# Tuning a nanobody against a NucA/NucB deoxyribonuclease

The target was a NucA/NucB deoxyribonuclease from Eubacteriales, possibly a single domain of the full protein.

Target sequence: MPFAWAKLSKAGKITEGGSDIVEVKLSKKKYPESARHIEEAIKDGQSDTLTIDRGGASLRRKASLKGGDTVPGLDRDEYPPAMSKEGGTGASIKLINPSDNRGSGSSISAQLRKYPNGTKYKIVITDED

The starting binder was a 117-residue nanobody: QVQLQESGGGLVQAGGSLRLSCAASGSTSSLNTMGWYRQAPGKQRELVAVIKGGSAAYADSVKGRFTISRDNAKNTVYLQMDSLRPEDTAVYYCNALVLGVGSQDYWGQGTQVTVSS

Structure prediction before any mutation:
């Protein structure tokens, strides 16, 4: 279902953004490890609807990564992302390929860049390039 | 359908202490994460402290000086603020988050904290 971006897309008219949810598309063909992690995390009880909160990202990243192991050559991928209110303590952490993690993170960030804090979004896993 | 009411803000001298309270009412059984944000004039709102599942986390700027705690029986979260500095001056907002499918967040109206030098 398409989202309407009425809050920021129309000059002179501001619509309440109550139930609008932005869809962020992520290709499982391009980013298979990130996509699998997201699907598994949601299946295991993490929220599928997320809320942008950029100012809290540093705090939540530190909280989610506290006490976890690092492995040379792998990135610790987080779901929900630290930029979202739903992330931080108790987030799902998986060790994945750094190119996949960084590429998927860049793709998600680029799709969300134009939306203000407080915007709700979902990551939709697709088979398309 | 959750209402949040902050209290405990005010004027305090640098080095002093304040305790903020945030009482939640309404449909509170699904509240999972509660936290405190602050917004100083001309700055973006920032997360200061959060409590989730009994675990607390803090912004670096307040770690060691602020303590978040939660009384589940009263549906109230507290922010004990010690060793206050002028840069802590802000409106402090309580936030509550219900996690899961269709997650929702709720905000209080804010309480002013002013720290004089």
């Amino acid at each position: 279902m398409p989202f309407a971006w009425a809050k920021l897309s129309k000059a002179g008219k501001i619509t309440e953004g109550g139930s609008d949810i932005v869809e962020v598309k992520l290709s499982k063909k391009k980013y298979p490890e990130s996509a699998r992690h997201i699907e598994e995390a949601i299946k295991d009880g993490q929220s599928d609807t997320l809320t942008i909160d950029r100012g809290g990202a540093s705090l939540r990243r530190k909280a989610s990564l506290k006490g976890g192991d690092t492995v040379p050559g792998l990135d610790r991928d987080e779901y929900p992302p630290a930029m979202s209110k739903e992330g931080g303590t108790g987030a799902s952490i998986k060790l994945i390929n750094p190119s996949d993690n960084r590429g998927s993170g860049s793709s998600i960030s680029a799709q969300l860049r134009k939306y203000p804090n407080g915007t709700k979004y979902k990551i939709v896993i697709t088979d398309e390039d | 359908q959750v209402q949040l009411q902050e209290s405990g803000g005010g004027l305090v001298q640098a080095g002093g202490s304040l305790r903020l309270s945030c009482a939640a009412s309404g449909s509170t059984s699904s509240l999972n994460t509660m936290g405190w944000y602050r917004q100083a004039p001309g700055k973006q709102r920032e997360l200061v402290a959060v409590i989730k599942g009994g675990s607390a986390a803090y912004a670096d700027s307040v770690k060691g000086r602020f303590t978040i705690s939660r009384d589940n029986a009263k549906n109230t979260v507290y922010l004990q603020m010690d060793s206050l500095r002028p840069e802590d001056t802000a409106v402090y907002y309580c936030n509550a988050l219900v996690l899961g499918v269709g997650s929702q967040d709720y905000w209080g109206q804010g309480t002013q904290v002013t720290v004089s030098s």

The site combined target loops bearing S47, T49, D53, K85, E86 and T89 with a helix bearing L59. The nanobody's CDR3 loop lay against target S47, T49, K85 and E86, its CDR2 reached L59 and T89, and its framework met D53 and the helix. Residues are numbered sequentially along each chain, not by an antibody scheme.

All structures and effects on binding described here are computed predictions and may be mistaken. Each candidate was made by mutating the running best, initially the starting nanobody, and was compared with it.

## 1. A57V and Y58F

Both mutations lay in CDR2, where A57 rested against target L59 and Y58 only grazed it. The candidate ranked lower and could not be placed reliably on the target. Because the two residues changed together, their separate effects were unknown.

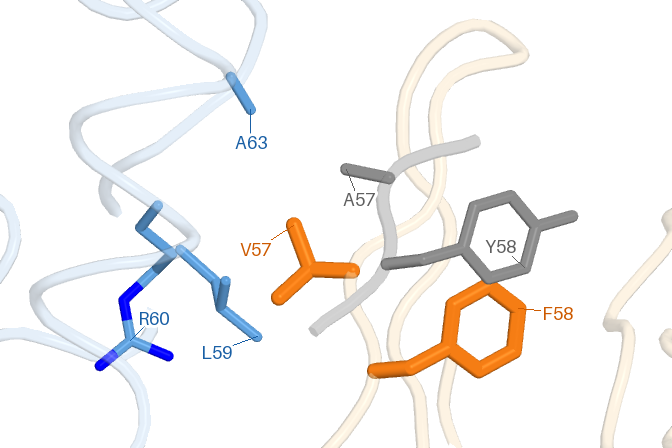
A57V and Y58F are shown near target L59, R60 and A63, with old side chains gray, new ones orange and target residues blue. Here and below, any dashes link polar atoms that lie close in one sampled model; the text goes by what most predictions agree on, which may be fewer bonds.

## 2. K52R

K52 in CDR2 lay against target T89 and hydrogen-bonded to its backbone. With arginine there, computed binding went down, and no dependable binding mode emerged. Arginine kept the positive charge, so its broader tip may have fitted poorly in this particular background.

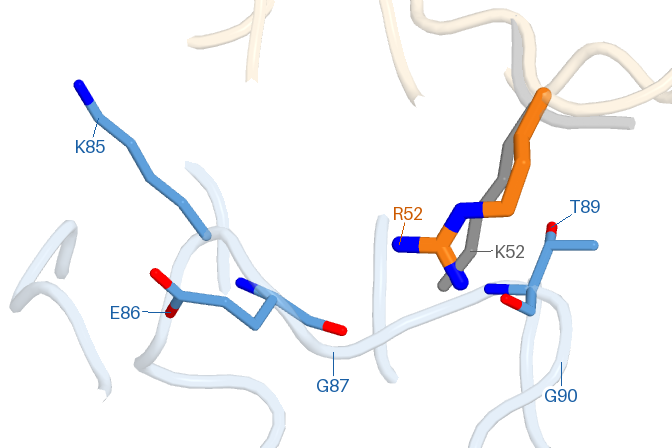
K52R is laid onto the earlier design's pose, near target K85, E86, G87 and T89.

## 3. Y58F

This mutation removed only the hydroxyl of Y58, the CDR2 residue that brushed target L59. The candidate was a poorer predicted binder, and its placement was uncertain. The hydroxyl may have mattered, although so light a contact did not explain why.

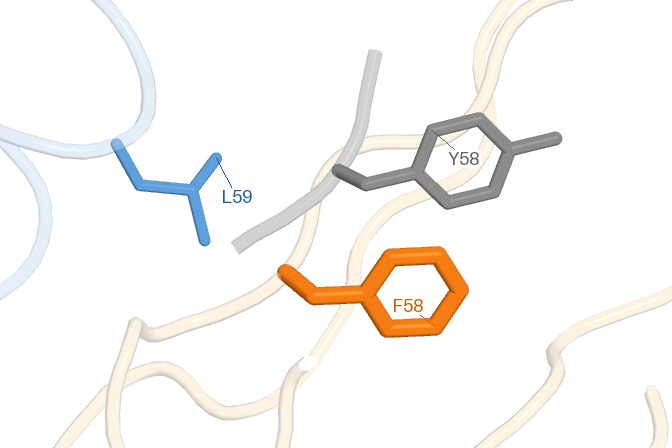
Y58F is shown beside target L59.

## 4. Q104A

Q104 in CDR3 made marginal contact with target K120. Shortening it to alanine was predicted to be deleterious and left no trustworthy model of the complex. Glutamine perhaps helped shape CDR3 more than it gripped the target.

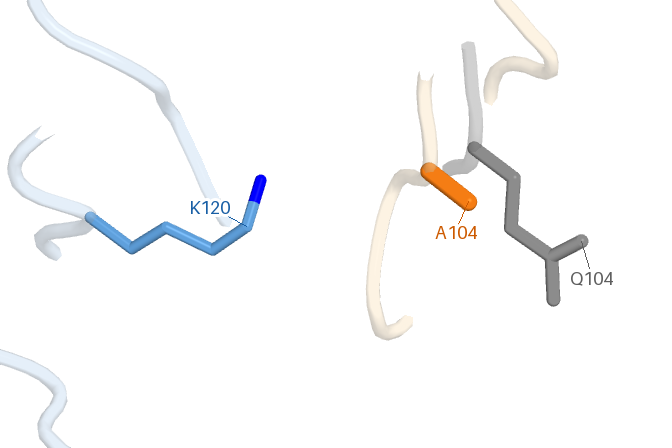
Q104A is shown beside target K120.

## 5. G100N

The backbone of G100 in CDR3 hydrogen-bonded to target S47. Asparagine was predicted to be neutral, so the starting design remained the running best. N100 had no lasting target contact, while binder S103 gained packing against target T49, which may have offset the lost bond.

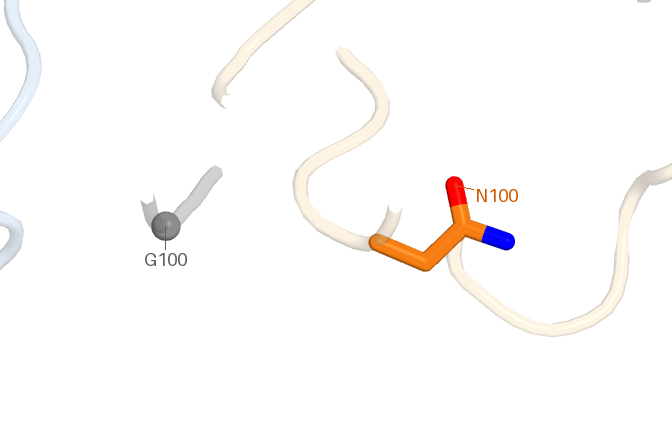
G100N is shown with the old binder laid onto the new pose and no target residue close enough to draw.

## 6. T33Q

T33 in CDR1 had no consistent contact with the target. The glutamine candidate ranked higher and became the running best.

Q33 hydrogen-bonded to the backbone of target K85, and binder S103 settled against target T49. Glutamine is longer than threonine and ends in an amide, which probably let it bridge a gap to the target loop.

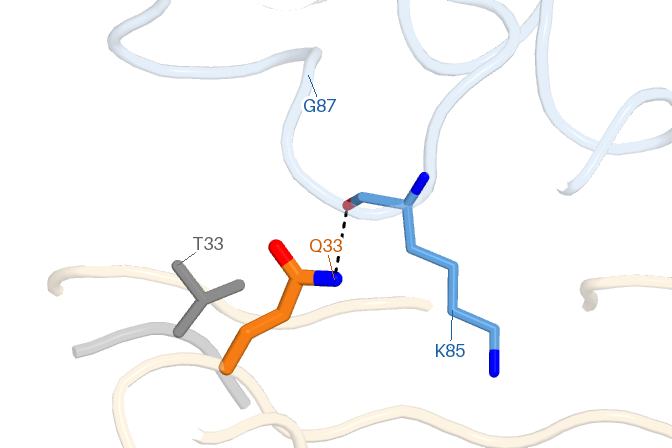
T33Q is shown near target K85 and G87.

## 7. L97R

L97 in CDR3 nestled against target K85 and E86. With arginine, the nanobody was predicted to bind far more weakly, and no reliable complex was found.

Lysine and glutamate have hydrocarbon stems that a leucine can cover. Arginine probably spoiled that fit while bringing a positive charge next to target K85.

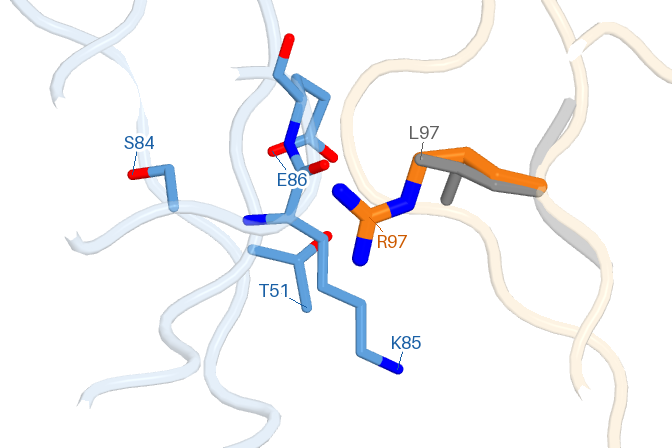
L97R is laid onto the earlier design's pose, near target T51, S84, K85 and E86.

## 8. V101K

V101 in CDR3 skimmed target D48 and T49. Computed binding was essentially unchanged with lysine, and the candidate was set aside. K101 found no stable partner despite the nearby target aspartate, a reminder that opposite charges also need suitable geometry to pair.

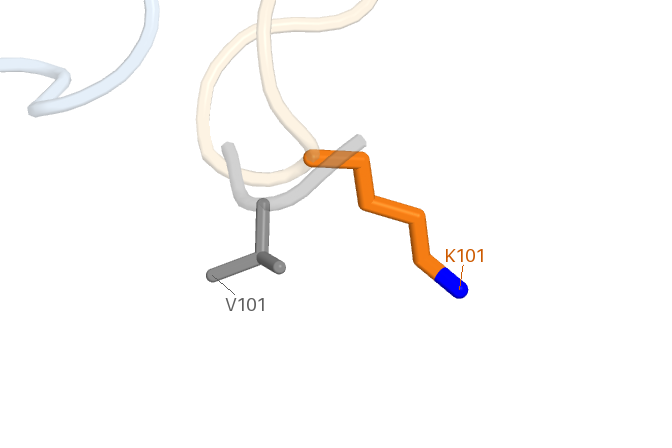
V101K is shown with the old binder laid onto the new pose and no target residue within drawing range.

## 9. Q104A

The CDR3 glutamine that lightly touched target K120 was again replaced by alanine, now with Q33 present. This candidate ranked far lower and had no convincing placement. Losses in both backgrounds suggested a structural role for Q104 that its target contacts did not reveal.

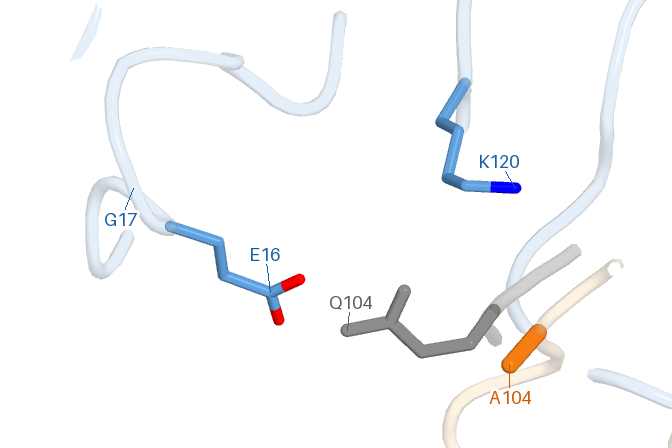
Q104A is shown near target E16, G17 and K120.

## 10. K52R and V101K

In the running best, K52 in CDR2 hydrogen-bonded to the backbone of target E86 and T89, while V101 in CDR3 scarcely reached target D48 and T49. The double mutant was predicted to bind more tightly, and both mutations were carried forward.

R52 bonded to the backbone of target E86, G87 and T89 and lay against T89, while K101 packed and formed a salt bridge with target D48. Binder S103 exchanged its packing on target T49 for hydrogen bonds to that residue's backbone and to S47. Binder Q33 lost its bond to target K85, and binder D105 lost a salt bridge to target K120.

Arginine's guanidinium group can donate hydrogen bonds to several carbonyls at once. Since V101K alone had been neutral in this background, R52 appeared to make the difference. Yet K52R had ranked lower in the starting design, so its benefit probably depended on Q33, K101 or both.

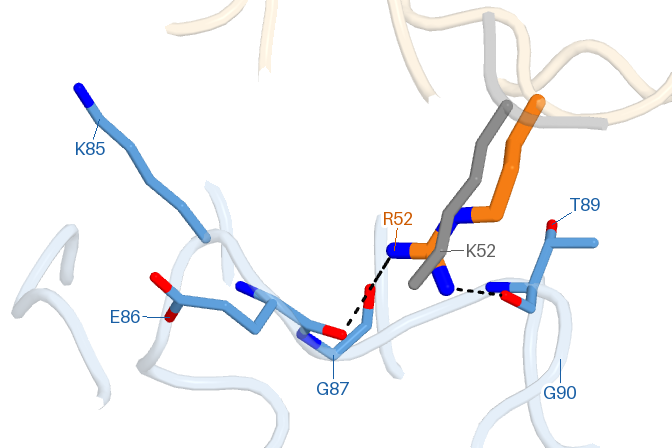
K52R is shown near target K85, E86, G87 and T89.

## 11. M34V

M34 in CDR1 made no sustained target contact. The valine candidate ranked about the same and was not kept. V34 likewise stayed out of the interface, although binder Q33 regained its bond to target K85 and binder D105 its salt bridge to target K120. Extra contacts thus did not guarantee a higher rank.

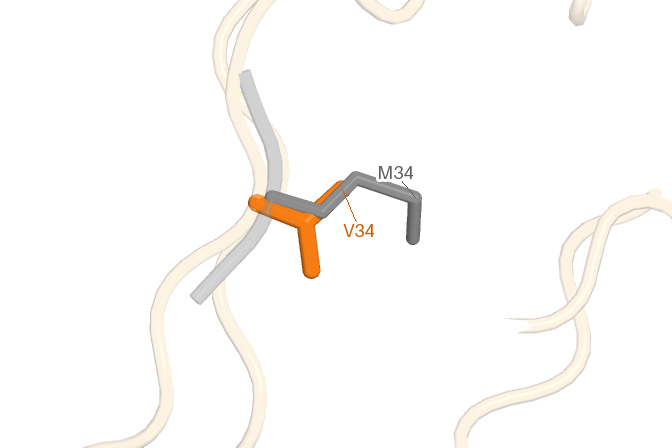
M34V is shown with the old binder laid onto the new pose and no target residue near enough to appear.

## 12. S103P

S103 in CDR3 hydrogen-bonded to target S47 and the T49 backbone, leaned on E86, and bonded through its own backbone to target K120. Computed binding went down with proline.

P103 only packed against target T49, and the return of binder D105's salt bridge to target K120 did not compensate. Proline lacks both a hydroxyl and a backbone NH, which likely made it a poor match for this polar spot.

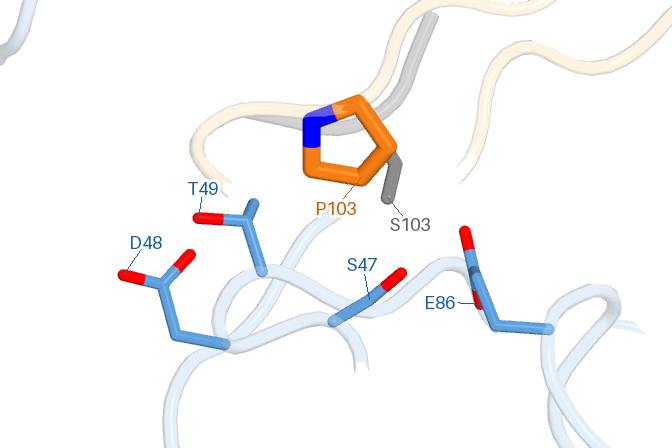
S103P is shown among target S47, D48, T49 and E86.

## 13. A57I

The methyl group of A57 in CDR2 touched L59 on the target helix. Isoleucine was predicted to be beneficial, and this candidate became the running best.

I57 reached across target L59, R60 and A63. Binder R52 added a hydrogen bond to the target K85 backbone, and binder S103 gained one to target E86. Packing was lost between binder L47 and target G56 and L59, and between R52 and target T89.

The larger hydrophobic side chain probably covered the helix more fully. Valine had been tried only alongside Y58F, which ranked lower by itself, so candidate 1 did not contradict this reading.

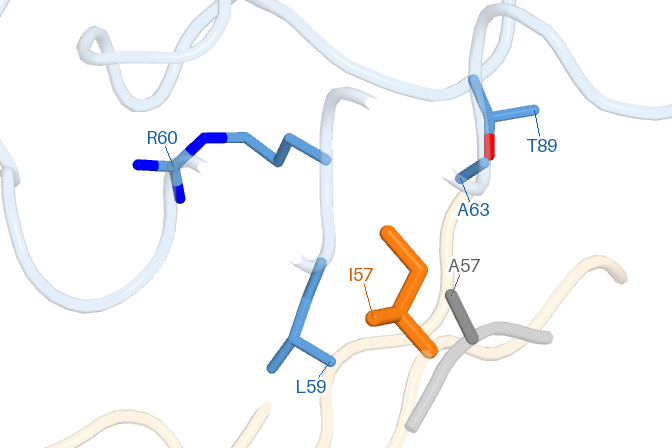
A57I is shown near target L59, R60, A63 and T89.

## 14. N95E

N95, at the base of CDR3, was just within reach of target K85. Glutamate was predicted to be neutral and was not retained. E95 did form a salt bridge with K85, but binder D105 already paired with that lysine, and the cost of stripping water from another carboxylate may have cancelled any gain.

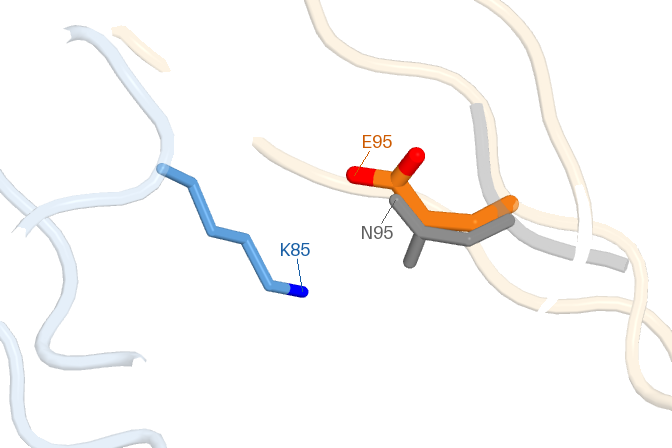
N95E is shown beside target K85.

## 15. S55Q

S55 in CDR2 made glancing contact with target T89. With glutamine, computed binding stayed about level, and the running best was unchanged. Q55 lay more fully against T89, but that packing perhaps only repaid the cost of ordering a flexible side chain.

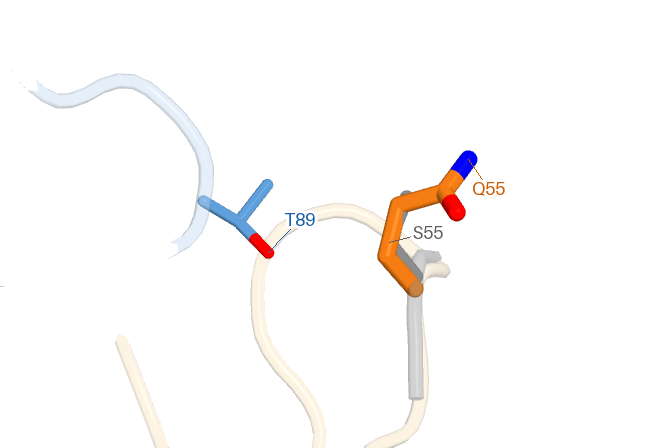
S55Q is shown beside target T89.

## 16. G100Y

Tyrosine replaced the CDR3 glycine whose backbone bonded to target S47. The result was a much poorer predicted binder.

Y100 made no persistent target contact, and the backbone bond from binder G102 to target D48 disappeared, although binder S103 gained packing on target T49. Asparagine had given up the S47 bond without penalty in the starting design. The likelier problem here was therefore a bulky ring disturbing the neighbouring loop.

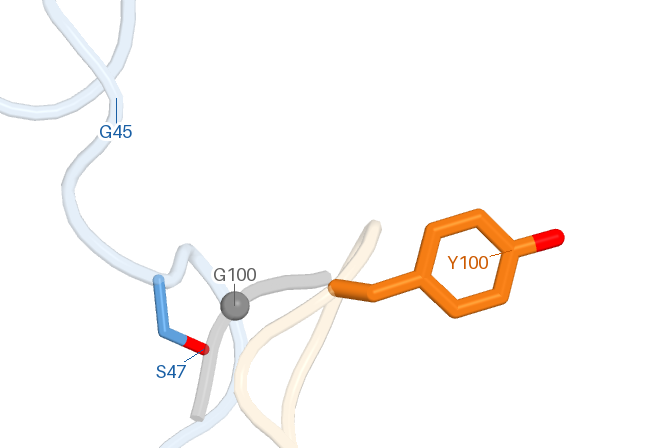
G100Y is shown near target G45 and S47.

## 17. S103A and D105P

In CDR3, S103 hydrogen-bonded to target E86 and D105 formed a salt bridge with target K85. Computed binding went down sharply when both were mutated, and the complex could not be modelled with confidence. Both polar groups were gone, and proline may also have distorted the loop, but neither mutation could be singled out.

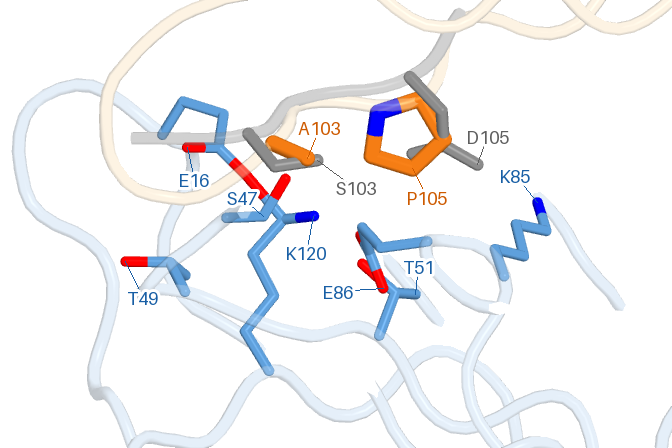
S103A and D105P are laid onto the earlier design's pose, near target S47, T49, K85, E86 and K120.

## 18. L99E and S103I

Both CDR3 residues engaged target E86, L99 by packing and S103 by a hydrogen bond. The pair of mutations was predicted to be strongly deleterious, with no dependable placement on the target. Glutamate may have repelled E86, and isoleucine had no hydroxyl to offer it. Either or both could have caused the drop.

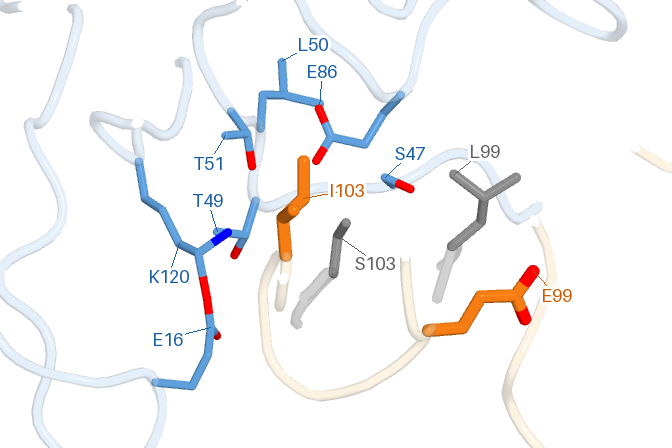
L99E and S103I are laid onto the earlier design's pose, near target S47, T49, E86 and K120.

## The final design and what the target wants

The best design was candidate 13, which carried T33Q, K52R, A57I and V101K. It ranked far higher than the start, and its interface was predicted with confidence.

Final sequence: QVQLQESGGGLVQAGGSLRLSCAASGSTSSLNQMGWYRQAPGKQRELVAVIRGGSAIYADSVKGRFTISRDNAKNTVYLQMDSLRPEDTAVYYCNALVLGKGSQDYWGQGTQVTVSS

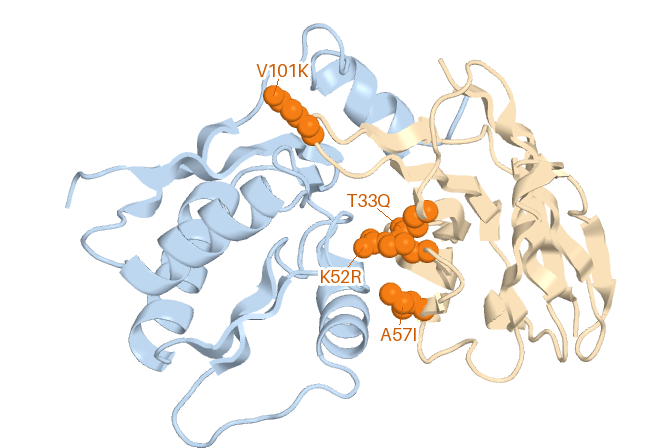
The final complex is shown with the target pale blue, the binder pale orange and side chains that differ from the start as orange spheres.

The predictions favored a binder that surrounded the target loop from K85 to T89. Binder L97 and L99 supplied hydrophobic packing against K85 and E86, D105 a negative charge for K85, and S103 a small hydrogen-bond donor for E86. Arginine at binder position 52 bonded along that loop's backbone, but was favored only in the company of Q33 and K101, although neither kept a steady contact in the final model.

The target helix was best matched by a larger aliphatic residue, isoleucine, at binder position 57. Binder G100 and G102 offered backbone hydrogen bonds to target S47 and D48. Framework residues, never mutated, completed the modelled interface: Y37 met target D53 and K85, R45 met target F3 and W5, and W107 met target W5 and A6.

The predictions disfavored arginine at binder position 97, a bulky ring at 100, proline at 103, and trimming Y58 or Q104. They also disfavored replacing S103 together with L99 or D105. Added contacts from positions 55 and 95 brought no predicted gain.